Target, an ESAT-6-like protein from Clostridium: MSGNIKFSPEQGREMASEIIRRRDTIEGELNALSNLISGELCAQWEGAASRQYADQYEQLKSSVMANFVTMLEDLSAQLNSIVEAMEAADQDIASKIKMV

Starting binder, a 71-residue minibinder: SSGMSFEQKVERGDRLIDEARSFARETIAVLNGVIARAERPARRGNPYARRALRAARRRRRRLRRFLRAID

Modelled complex:
């Protein structure tokens, strides 16, 4: 299956761990940028474009990106559960075939 | 002043969105692998494969919804 997406329990567990690391990074970057934008709102704004970007950023952060961050925690847990299910499937199939 | 310029804040926000988009796509690729591997055993009635298939498809759907929301 060299031309297709491959899956292994090892890849799945590695991705579950990576999901948590990337969630922490993304959440940290969201907060850092929010602090920079809010800390300079009055002093650094140069008209409608800057204000509009700040408003759009806070809307994006609070609605879309925050939901994504929450989803990543669920996804990590579920990916570990999926890996366990696939291992169980492999073991179940093997147990119904004669031992080698 | 001593803070980041408007243009730098925009660029930083764009990179963050690009990072999230890229990671969502990487995760979908892993889920596609699960789905591809689980489909045949699930069709044959393997309960573990059916569980994995449903869970992977549900999460892939959520990630695709996210990608549309940031598009």
């Amino acid at each position: 299956m060299s031309g297709n997406i491959k899956f292994s329990p090892e890849q799945g567990r590695e991705m579950a761990s990576e999901i948590i690391r990337r969630r922490d990074t993304i959440e940290g970057e969201l907060n850092a940028l929010s602090n920079l934008i809010s800390g300079e709102l009055c002093a650094q704004w140069e008209g409608a474009a800057s204000r509009q970007y700040a408003d759009q950023y806070e809307q994006l952060k609070s609605s879309v990106m925050a939901n994504f961050v929450t989803m990543l925690e669920d996804l990590s847990a579920q990916l570990n559960s999926i890996v366990e299910a696939m291992e169980a499937a492999d073991q179940d199939i093997a147990s119904k075939i004669k031992m080698v | 002043s001593s803070g980041m310029s408007f243009e730098q804040k925009v660029e930083r926000g764009d990179r963050l969105i690009d990072e999230a988009r890229s990671f969502a796509r990487e995760t979908i690729a892993v889920l596609n692998g699960v789905i591809a591997r689980a489909e045949r055993p699930a069709r044959r009635g393997n309960p573990y494969a059916r569980r994995a298939l449903r869970a992977a498809r549900r999460r892939r759907r959520r990630l695709r919804r996210f990608l549309r929301a940031i598009d």

The site was a long, mostly helical face of the target, lined with hydrophobic residues such as M15, Y53, F68, L75 and M86 and bordered by charged ones such as R22, E40, D74 and D90. The binder laid two helices along it. All structures and binding changes described here came from a computer model's assessment of predicted interfaces, and none was measured.

The first step, L63->Y in the binder's second helix, was predicted to weaken binding. Leucine had rested against target M71 and L75. Tyrosine also reached F68 and L72 and hydrogen-bonded to the target backbone, but binder E19 lost its salt bridge to target R22. The added contacts may not have repaid the cost of fitting a large, polar ring into a hydrophobic patch. Leucine stayed.

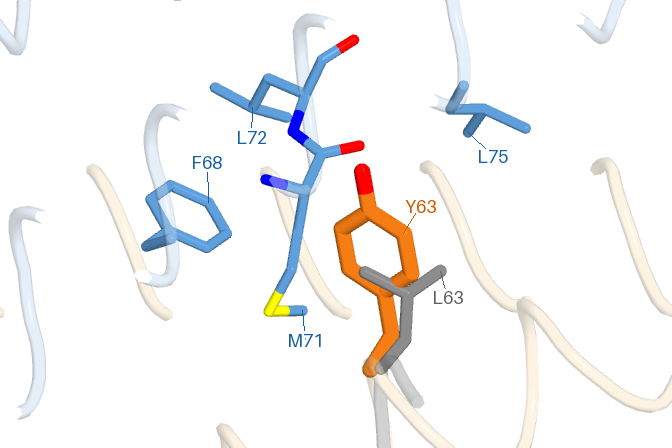
Binder L63->Y beside target F68, M71, L72 and L75, with the old side chain gray, the new one orange and target residues blue. Only one of the repeated predictions is pictured each time, with dashes for its possible hydrogen bonds; the discussion ignores those that don't recur across predictions.

Step two paired F6->N with N46->W and came out far behind in the prediction. In the first helix, F6 had lain against target A49, S50 and Y53, while N46, in the connecting loop, had hydrogen-bonded to target D92. The model could not place the mutant reliably. Either the lost aromatic packing or the bulkier loop could have been responsible, and neither mutation was kept.

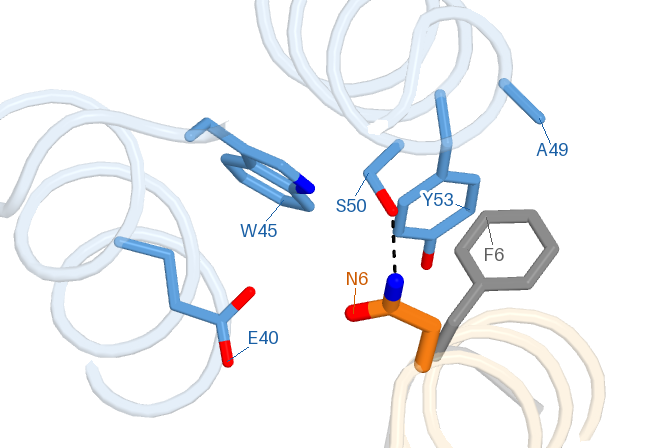
Binder F6->N with target W45, A49, S50 and Y53.

F23->M and R59->F together were predicted to be harmless. Methionine preserved the first helix's contacts with target I19, R22 and L72 while giving up M15 and E18. In the second helix, phenylalanine lay against the same target residues as arginine but could not form its salt bridge to D74. With no net gain, the starting sequence remained the best design so far.

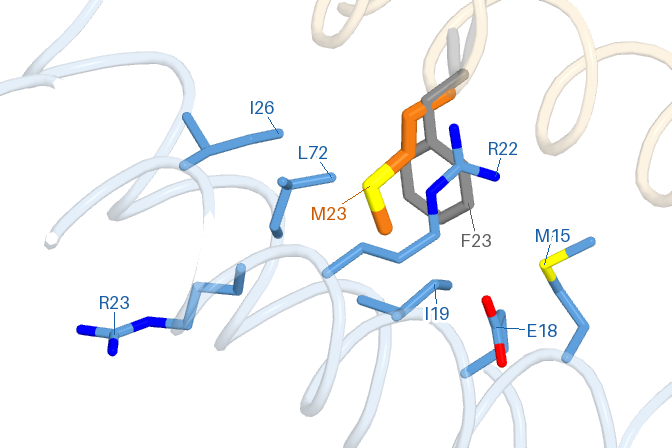
Binder F23->M among target M15, E18, I19, R22 and L72.

R37->F, late in the first helix, was expected to hurt badly and was dropped. Arginine had hydrogen-bonded to the backbone of target F7, formed a salt bridge with D90 and leaned against F7 and M86. Phenylalanine can make neither polar interaction, and the model found no dependable arrangement for the complex. This suggested that the arginine anchored that end of the binder.

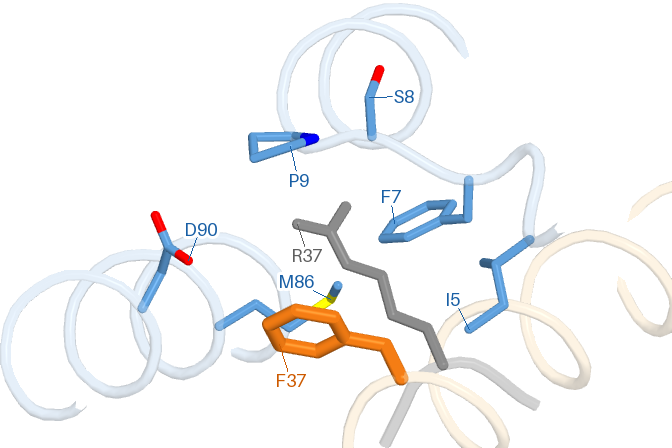
Binder R37->F near target F7, M86 and D90.

The next step combined M4->A with A20->S, and the design was predicted to bind more tightly. Shortening residue 4, in the opening loop, removed its contact with target L36. Serine 20, in the first helix, met target F68 just as alanine had, and binder E19 lost its salt bridge to target R22. These contacts did not explain the gain. Both mutations entered the best design so far.

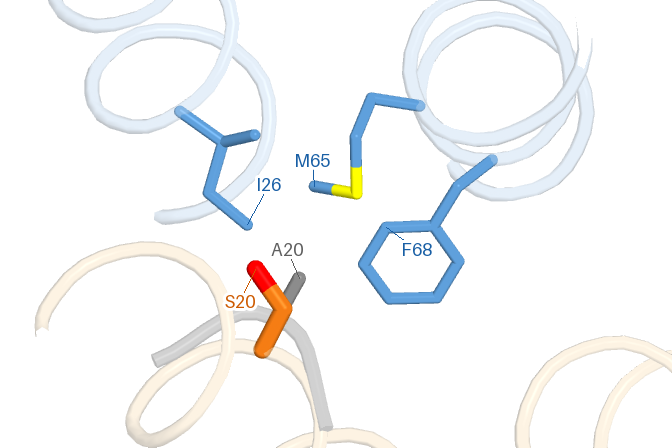
Binder A20->S with target I26, M65 and F68.

On this background, L63->Y with I70->Y came out behind in the prediction. Tyrosine 63 again spread across target F68, M71, L72 and L75, and tyrosine 70, at the binder's end, settled against target V64, which isoleucine had only grazed. Binder R62 exchanged its salt bridge to target D74 for a hydrogen bond to N67. The result echoed that of L63->Y alone, so it revealed little about position 70. The pair was discarded.

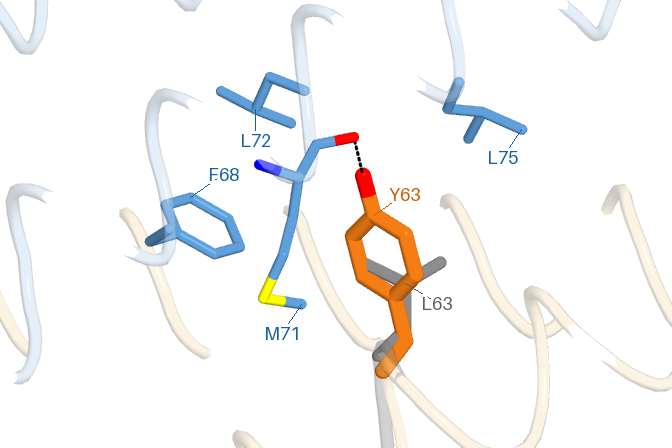
Binder L63->Y, from the paired mutation, against target F68, M71, L72 and L75.

F23->V was predicted to strengthen binding. Of the ring's contacts with target M15, E18, I19, R22 and L72, valine retained only R22. Its neighbours gained, however: binder E19 recovered the salt bridge to target R22 and reached I26, and binder S22 hydrogen-bonded to the same arginine. A short side chain probably left room for these polar interactions, which the longer methionine may not have done. Valine was carried forward.

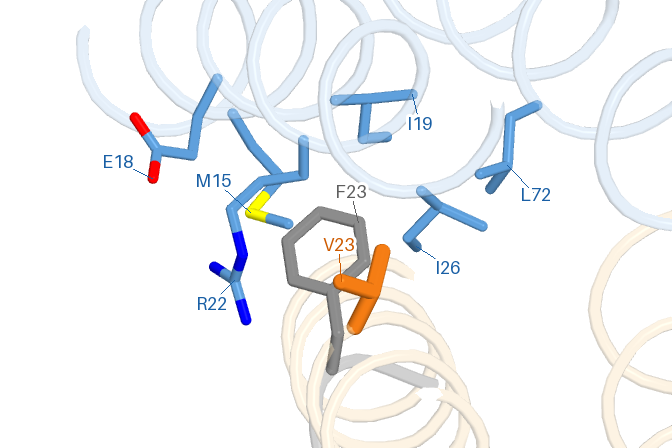
Binder F23->V with target M15, E18, I19, R22 and L72.

One helical turn along, T27->S left predicted binding about the same. Threonine had fitted against target I19 and L75, whereas serine, lacking the methyl group, only brushed them. New contacts from binder V23 to target L72 and from binder L31 to target L75 may have compensated. Threonine was retained.

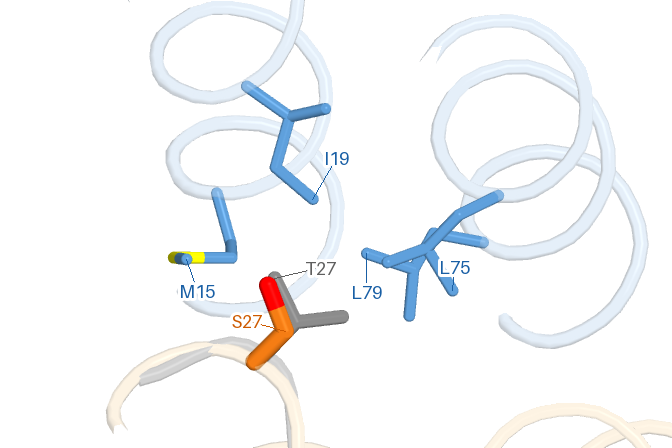
Binder T27->S near target M15, I19, L75 and L79.

The triple mutation F6->A, R59->K and L63->F was predicted to be very harmful. Alanine lost the ring's hold on target A49, S50 and Y53. Lysine preserved the salt bridge to target D74, and phenylalanine 63 covered the same patch as tyrosine had. Removing F6 and enlarging L63 had each featured in earlier setbacks, so both were plausible causes, but their effects could not be separated. None of the three was kept.

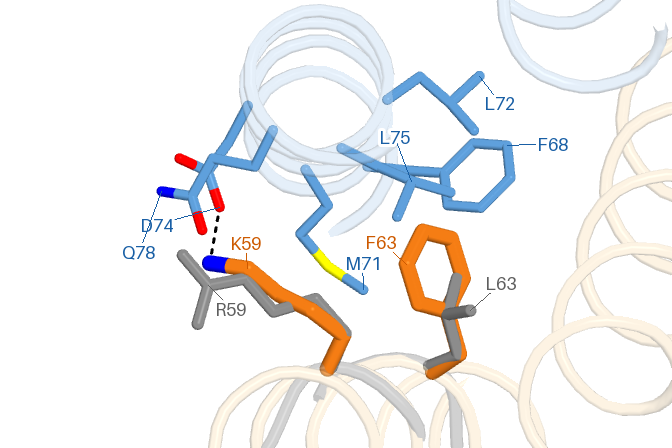
Binder R59->K and L63->F with target F68, M71, L72, D74, L75 and Q78.

E19->Q made little difference to the prediction and was not adopted. Glutamate had formed a salt bridge with target R22 and rested against I26, while neutral glutamine only skimmed these residues. That charge pair therefore seemed dispensable, and its recovery was probably not the whole reason for valine's predicted benefit at position 23.

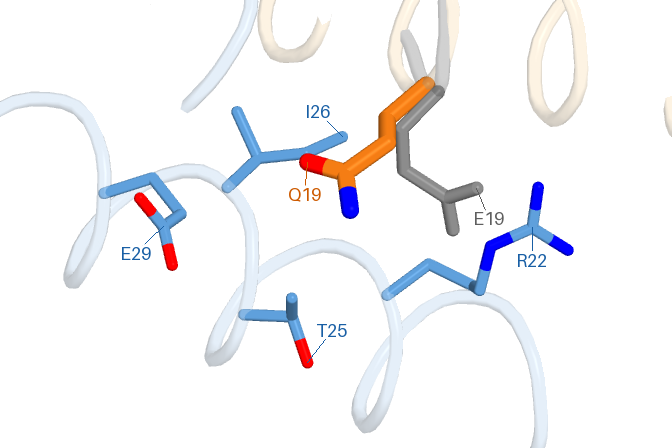
Binder E19->Q beside target R22, T25, I26 and E29.

S2->P with I70->L came out level in the prediction. Neither serine nor proline at position 2 made lasting contact with the target, and leucine 70, like isoleucine, only grazed the area around target V64. Both ends of the binder appeared to tolerate these changes, and the best design so far stood.

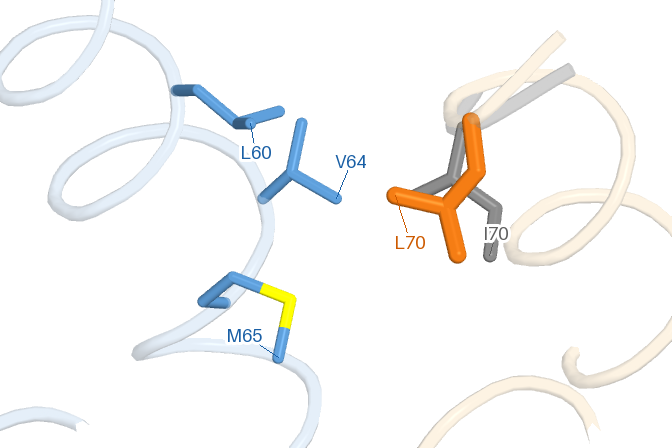
Binder I70->L near target L60, V64 and M65.

T27->I was expected neither to help nor to hurt. Isoleucine met target I19 and L75 as threonine had, although binder S22 lost its hydrogen bond to target R22. Taken with the serine result, this implied that position 27 accepted modest changes in size and polarity. Threonine again stayed.

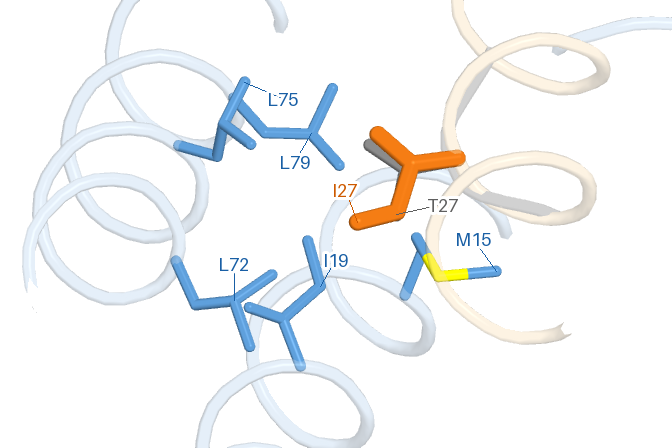
Binder T27->I with target M15, I19, L72 and L75.

V34->I, also in the first helix, was predicted to be harmless. Valine had nestled among target F7, I82 and M86. Isoleucine kept F7 and I82 but lost M86, and binder V30 drew away from target F7. The extra carbon brought no apparent advantage, so valine remained.

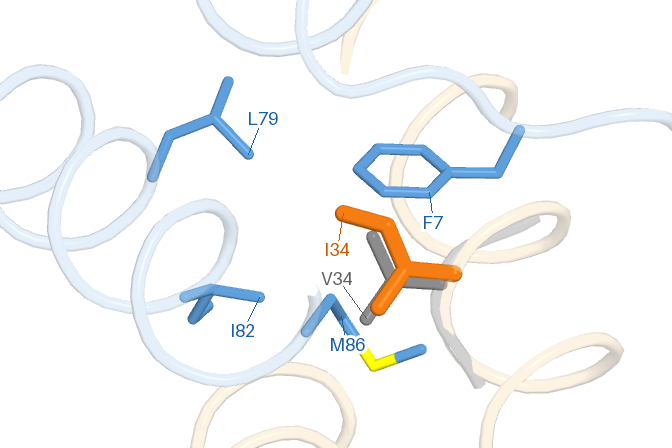
Binder V34->I among target F7, L79, I82 and M86.

The next step introduced K9->V, Y48->H and R59->G, a set predicted to be helpful. In the first helix, valine gave up lysine's salt bridge to target E40 and contacts with L33 and L36, and instead met hydrophobic I37 and W45. Binder F6 also reached target W45. In the second helix, histidine kept tyrosine's contacts with target A88 and A89 but traded D92 for A85, while glycine abandoned the salt bridge to target D74. Better packing around the target's tryptophan was a possible explanation, although no mutation was tested alone. All three joined the best design so far.

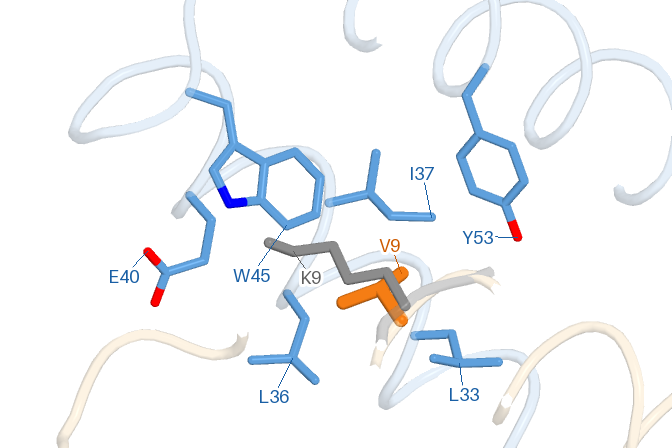
Binder K9->V with target L33, L36, I37, E40, W45 and Y53.

With S5->M and A52->F, the binder was predicted to bind much more weakly. Serine 5, in the opening loop, had scarcely reached the target, whereas methionine lay against its E40, L41 and Q44. In the second helix, phenylalanine extended alanine's contact with target M86 to I82 and A85. Yet binder V9, V10 and I17 lost target W45, Y53 and L60, respectively. One or both larger side chains may have pushed the first helix out of position, and the pair was discarded.

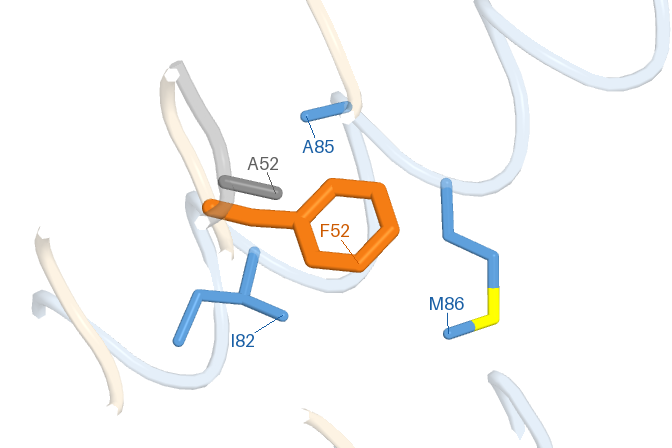
Binder A52->F against target I82, A85 and M86.

A55->H left the prediction essentially unchanged. Histidine met target I82 as alanine had, while binder R37 gained contact with target F7 and binder V34 lost target M86. This second-helix position apparently had room for a ring but gained nothing from it, so alanine stayed.

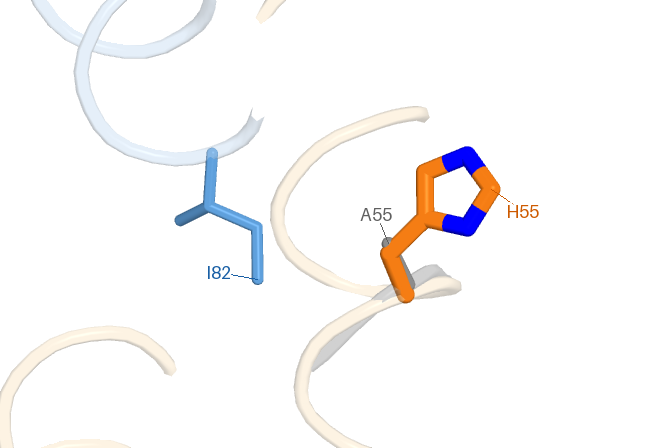
Binder A55->H beside target I82.

The best design overall carried M4->A, K9->V, A20->S, F23->V, Y48->H and R59->G. It was predicted to bind much more tightly than the starting binder, and its interface was modelled with confidence.

Its sequence was: SSGASFEQVVERGDRLIDESRSVARETIAVLNGVIARAERPARRGNPHARRALRAARRGRRRLRRFLRAID

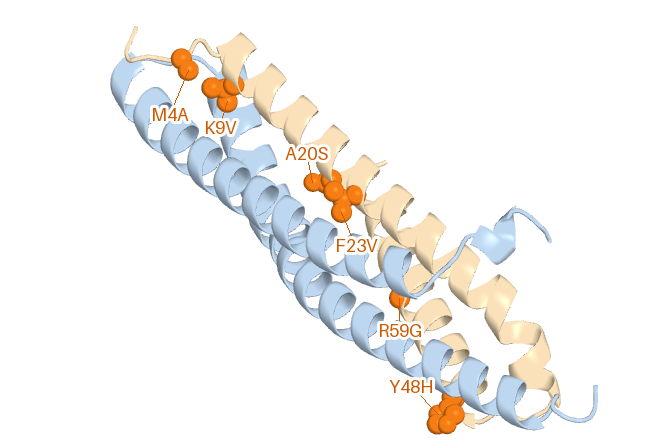
The whole final complex, with the target pale blue, the binder pale orange and side chains that differ from the start as orange spheres.

For this target, the predictions favored a hydrophobic strip on the binder, secured by a polar anchor. The clearest requirement was arginine at position 37, which reached the target's F7 backbone and D90. At the other end, they favored an aromatic F6 against target W45 and Y53, with a small hydrophobic V9 beside it, though both were tested only in combinations. Between these, a short valine suited position 23 beside target R22, and leucine suited position 63 against target M71 and L75. Binder L16, V30 and F66 also supplied hydrophobic packing but were never varied.

Binder positions 19, 27, 34 and 55 tolerated the substitutions tried, and the salt bridges from K9, E19 and R59 appeared expendable. The predictions argued against replacing R37 with a hydrophobic ring or placing an aromatic residue at 63 and, less certainly, against removing F6 or adding bulk at 5, 46 or 52. They favored side chains that fitted the available space over those that merely touched more of the target.